# Side-chain variants of a minibinder against a YdhG-like protein

The site on this YdhG-like domain-containing protein from Alphaproteobacteria poses a mixed chemical problem. Aromatic and methionine side chains lie among lysine-rich loops, so a partner must cover nonpolar surface without stranding charged or polar groups away from water. The binder is a helical minibinder of 89 residues. All structures and binding effects here are computed, and only experiments could confirm them.

Target sequence: MSDAFAPVFTALRAMMLDQASGMTVTQDAPGHLVMKTPWNEPGKQEPAWFGMVQIKKAYVSCHLMPLYALPALLADASPALLKRMQGKSCFNFKKDEPDLFAELATLTHRCAKAYASPTDATPH

Starting binder, the first working design: NGMLERIRRVIEAKPEEVRRKLEADIASEEEGDIVNIIEALADDLMFSVVMAELLDEYIHAELESIYMEHEDELNEIAEAIVREYLREQ

## Round 1

Entry — p.Ile59Gly/p.His60Ser/p.Glu64Leu, binder against the target: a large predicted improvement on the working design. Binder Ser60 keeps the histidine's backbone hydrogen bond to target Glu41 and adds bonds to Glu41 and the Trp49 backbone. Binder Leu64 trades a salt bridge with target Lys36 for contact with Met52, staying against Trp49, while binder Gly59 largely withdraws from target Glu41 and Lys44. Better polar and hydrophobic matching may both contribute, but no mutation is isolated. All three are carried forward.

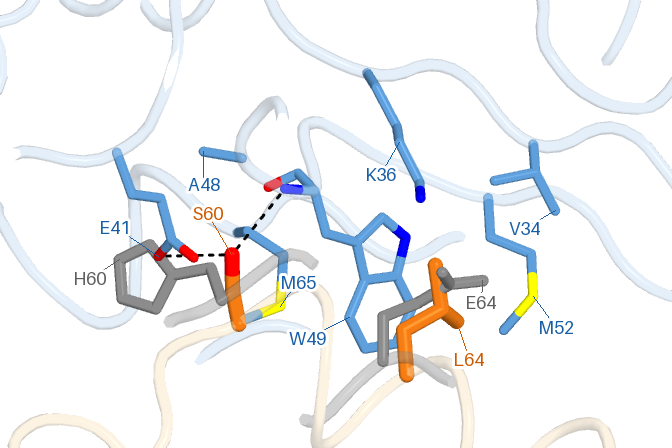
Binder p.His60Ser/p.Glu64Leu near target Lys36, Glu41, Trp49 and Met52, with old side chains gray, new ones orange and target residues blue. Dashes in these pictures mark polar contacts in a single prediction; the text goes by what most predictions agree on, which may be fewer bonds.

## Round 2

If the binder takes on p.Ser28Asn/p.Asp43Ala/p.Leu64Ile, its engagement with the target will likely be severely impaired. The variant cannot be placed reliably, so its contacts are unknown. Alanine cannot reproduce binder Asp43's salt bridge to target Lys56 or hydrogen bond to Tyr59, and β-branched isoleucine may fit target Trp49 and Met52 less well. The working design stands.

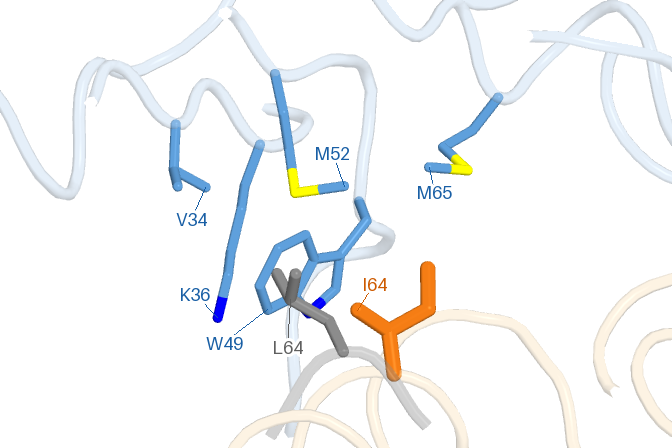
Binder p.Leu64Ile with target Val34, Trp49 and Met52.

## Round 3

The binder with p.Asp33Glu/p.Glu39Asn/p.Tyr58Phe is predicted to underperform the working design and is set aside. Binder Glu39 hydrogen-bonds to the backbone of target Lys57 and Ala58, whereas the shorter, neutral asparagine only grazes that loop. This is the likeliest cause, since binder positions 33 and 58 make little or no contact before or after.

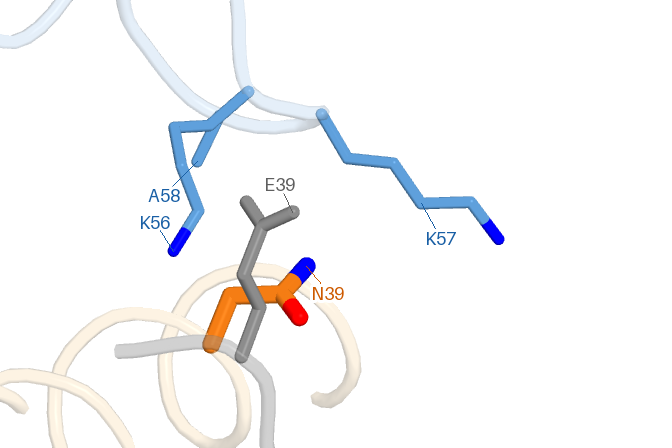
Binder p.Glu39Asn with target Lys56, Lys57 and Ala58.

## Round 4

The p.Glu39Asp/p.Asp43Asn/p.Glu57Asp variant is expected to bind much less tightly than the working design. Binder Asp39 retains the bonds to the target backbone, and binder position 57 loses only a glancing contact. Binder Asn43 hydrogen-bonds to target Lys56, Tyr59 and Gln86 but forfeits the salt bridge, suggesting that charge matters here, although the effects are not separated. None is kept.

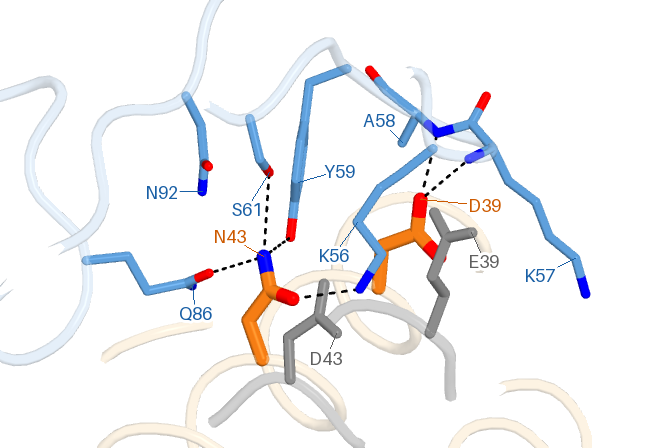
Binder p.Glu39Asp/p.Asp43Asn with target Lys56, Lys57, Tyr59 and Gln86.

## Round 5

Applied to the working design, p.Ala61Lys is predicted to be strongly detrimental to binding and is dropped. Binder Ala61 rests against target Glu46, but the lysine variant yields no dependable complex. Despite the prospect of pairing opposite charges, there may be too little room for a long side chain.

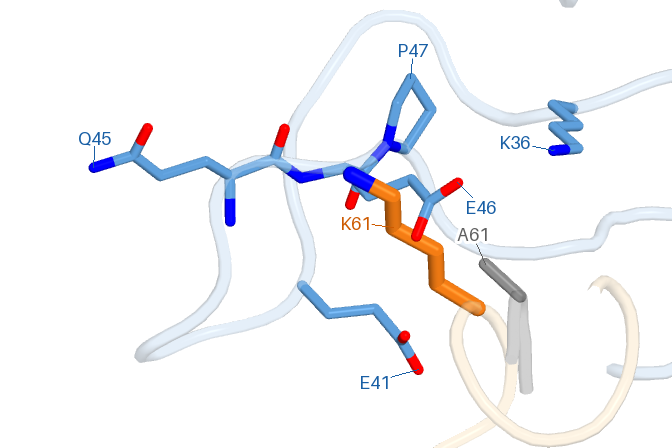
Binder p.Ala61Lys, overlaid on the earlier design's pose, with target Lys36, Glu41 and Glu46.

## Round 6

For p.Met68Gln, the prediction is an improvement on the working design. Binder Met68 simply lies against target His32, while glutamine hydrogen-bonds to His32 and Gln27. An amide of similar length appears to suit this polar patch. Binder Glu71 also gains a salt bridge to target Lys56, although binder Tyr67 releases target Met52 and Gln54. The mutation is adopted.

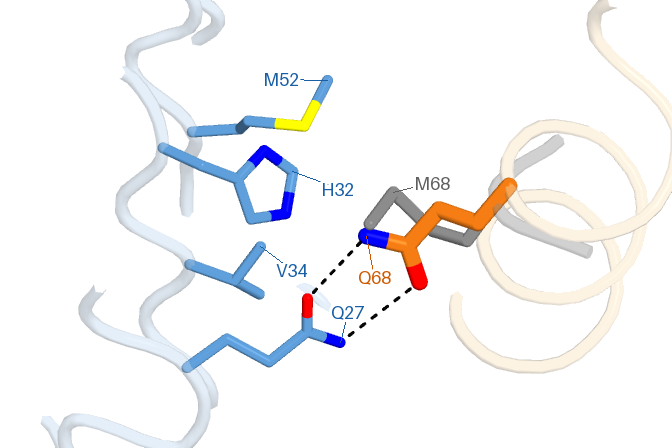
Binder p.Met68Gln with target Gln27 and His32.

## Round 7

If the working design takes on p.Ala40Ile/p.Asp43Tyr/p.Phe47Asn, its modelled engagement is greatly impaired. Binder Ile40 preserves a backbone hydrogen bond to target Gln86, but binder Tyr43 contacts target Lys56 without the former salt bridge. Binder Asn47 loses the phenylalanine's packing against target Trp49 and His63. Either loss could outweigh the new contacts, and the set is discarded.

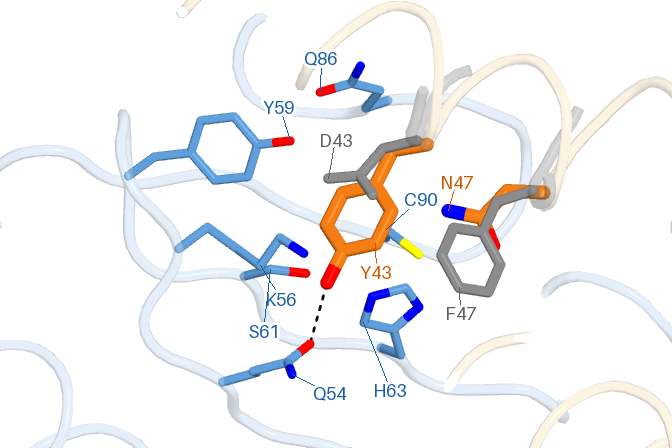
Binder p.Asp43Tyr/p.Phe47Asn with target Gln54, Lys56, Tyr59 and His63.

## Round 8

The binder with p.Asn36Tyr is predicted to outbind the working design and replaces it. Binder Asn36 touches only target Ala58, whereas tyrosine also reaches Tyr59 and Lys94. The ring probably covers surface that the small amide leaves exposed. Elsewhere, binder Glu39 gains contact with target Tyr59, and binder Asp25 a hydrogen bond to target Gln86.

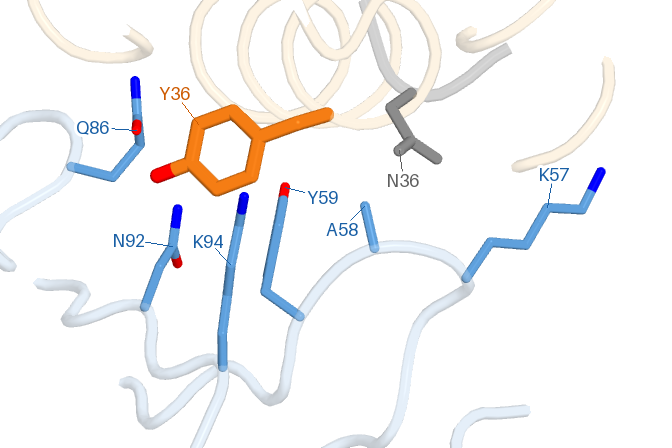
Binder p.Asn36Tyr with target Ala58, Tyr59 and Lys94.

## Round 9

The p.Asp44Val variant is expected to bind about as well as the working design. Valine loses the aspartate's hydrogen bond to target Gln86 but stays against that residue. The bond may be worth little in competition with water. The working design is unchanged.

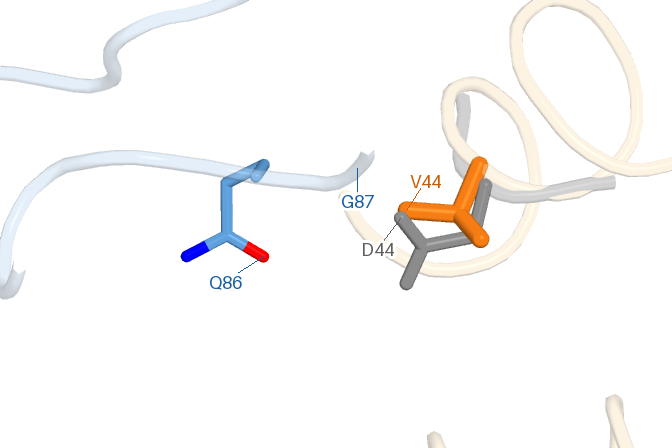
Binder p.Asp44Val with target Gln86 and Gly87.

## Round 10

Applied to the working design, p.Asp25Ile/p.Asp44Val/p.Ser48Asp is predicted to benefit binding. Binder Ser48 has no lasting contact, but Asp48 meets target Gly87 and Lys88 and hydrogen-bonds to the latter's backbone. Binder positions 25 and 44 give up hydrogen bonds to target Gln86 as binder Ser28 gains one, and binder Glu31 pairs with target Lys94. Since p.Asp44Val alone appears neutral, the new loop contact is a plausible contributor, though not an isolated one. All three mutations are carried forward.

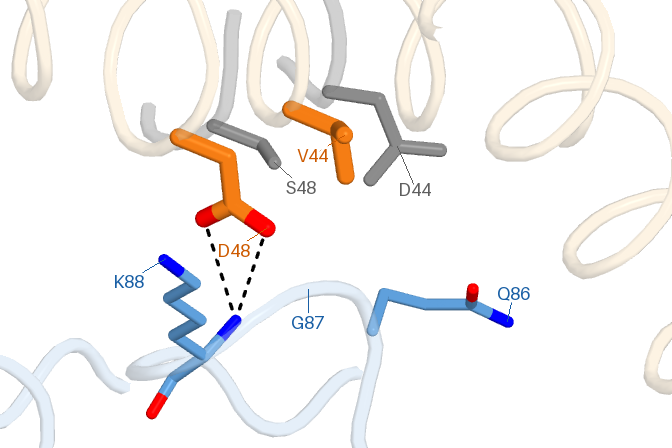
Binder p.Asp44Val/p.Ser48Asp with target Gln86, Gly87 and Lys88.

## Round 11

For p.Tyr36His/p.Phe47Gln/p.Gln68Met, the prediction is a large regression from the working design, which is retained. Binder His36 lacks the tyrosine's hydrogen bonds to target Gln86 and Asn92, though it bonds to Lys94. Binder Gln47 exchanges aromatic packing for a bond to target Ser89, and binder Met68 loses the bonds to target Gln27 and His32. The cost may be spread across all these patches.

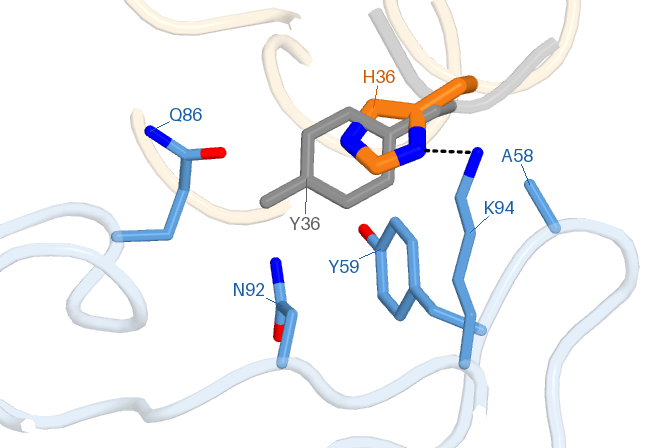
Binder p.Tyr36His with target Tyr59, Gln86, Asn92 and Lys94.

## Round 12

If the binder takes on p.Val44Pro/p.Asp48Glu/p.Ser60Phe, its engagement is expected to be sharply impaired. Binder Glu48 keeps the aspartate's contacts, but Phe60 loses the serine's side-chain hydrogen bonds to target Glu41 and Trp49. Binder Pro44 leaves target Gln86 and, lacking a backbone NH, may distort its own helix. The working design stands.

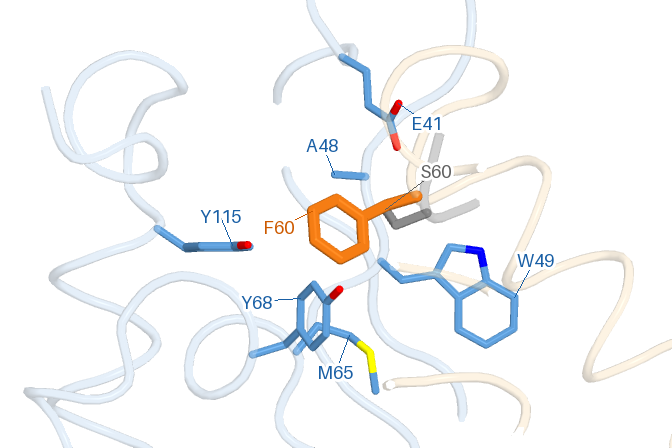
Binder p.Ser60Phe with target Glu41, Trp49, Met65 and Tyr68.

## Round 13

The binder with p.Ala52Asn matches the working design in predicted binding and is not adopted. Asparagine keeps the backbone bond to target Tyr68 and adds hydrogen bonds to Tyr68 and Lys88. Meanwhile, binder Asp48 swaps its bond to the target Lys88 backbone for a salt bridge, and binder Leu55 leaves target Met65. Gains and losses may cancel.

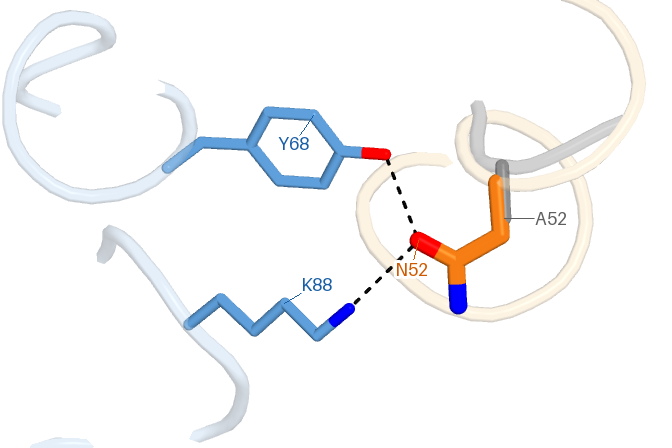
Binder p.Ala52Asn with target Tyr68 and Lys88.

## Round 14

The p.Asp43Asn/p.Asp48Val/p.Tyr67Lys variant is expected to bind far less tightly than the working design and is rejected. No trustworthy arrangement of the complex emerges. The mutations remove carboxylates beside target Lys56 and Lys88 and replace a hydrogen-bond partner of Lys56 with a positive charge, so electrostatic mismatch is a reasonable inference.

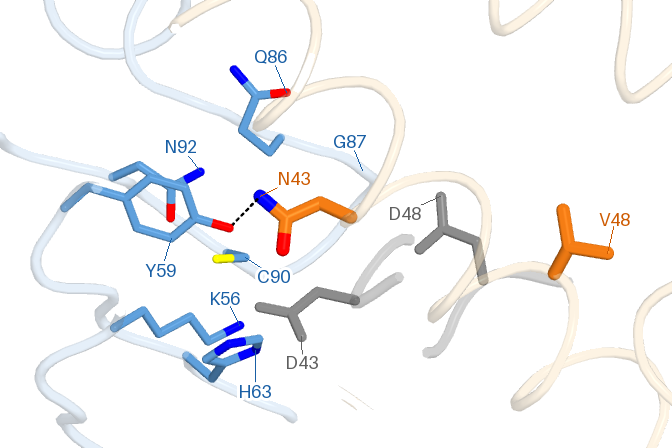
Binder p.Asp43Asn/p.Asp48Val with target Lys56, Tyr59 and Gly87.

## Round 15

Applied to the working design, p.Glu30His is predicted to be neutral for binding and is not kept. Binder Glu30, in a loop, forms a salt bridge with target Lys83, while histidine makes no persistent contact. This ion pair apparently contributes little.

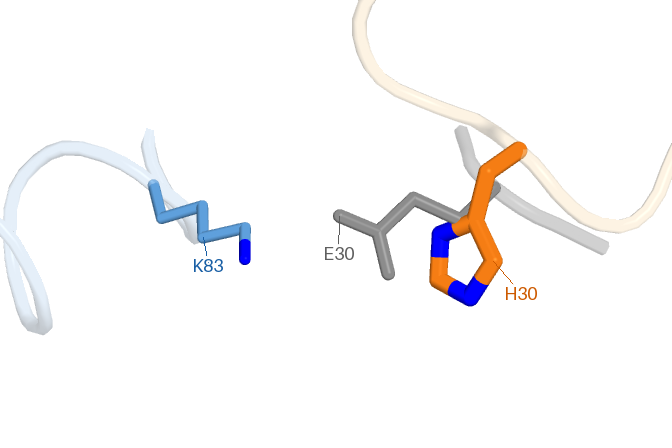
Binder p.Glu30His with target Lys83.

## Round 16

For p.Tyr67Gln, the prediction is essentially no change from the working design, which is retained. Glutamine loses the tyrosine's hydrogen bond to target Lys56 and finds no stable partner, and binder Leu55 leaves target Met65. Binder Asp43 and Glu71 may already satisfy that lysine.

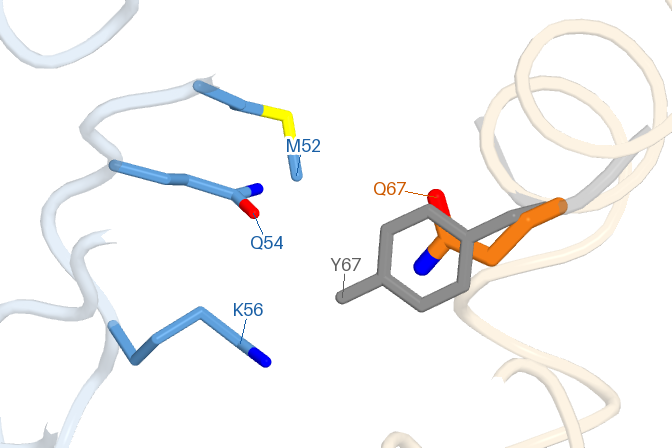
Binder p.Tyr67Gln with target Met52, Gln54 and Lys56.

## Final design and target preferences

The best design in the series comes from round 10 and includes the mutations of rounds 1, 6 and 8. Its interface is modelled with confidence, and its predicted binding is far better than the starting binder's.

Final binder: NGMLERIRRVIEAKPEEVRRKLEAIIASEEEGDIVYIIEALADVLMFDVVMAELLDEYGSAELLSIYQEHEDELNEIAEAIVREYLREQ

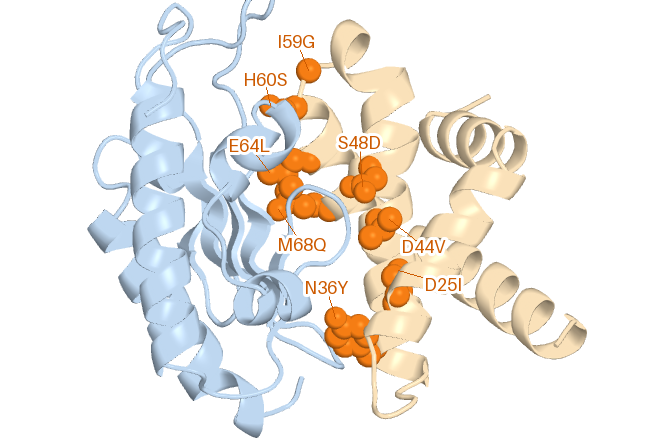
The final complex, with the target pale blue, the binder pale orange and side chains that differ from the start as orange spheres.

The predictions favor a nonpolar centre, with binder Phe47, Met51, Leu55 and Leu64 covering target Trp49, Met52, Met65 and Tyr68. Around it they favor acidic side chains, with binder Glu39 and Asp43 at the target's Lys56 loop and binder Asp48 at its Lys88 loop. They also favor a small hydroxyl side chain at binder position 60. These preferences rest on contacts and combined mutations. Single mutations more directly support tyrosine at binder position 36, glutamine at 68 and alanine over lysine at 61, while positions 30, 44, 52 and 67 each tolerate the replacement tried alone.

The predictions argue against lysine at binder position 61. With less certainty, because other mutations accompany them, they also disfavor removing the charge at 43, shortening 39, placing an amide at 47, enlarging 60 or introducing proline into the helix at 44.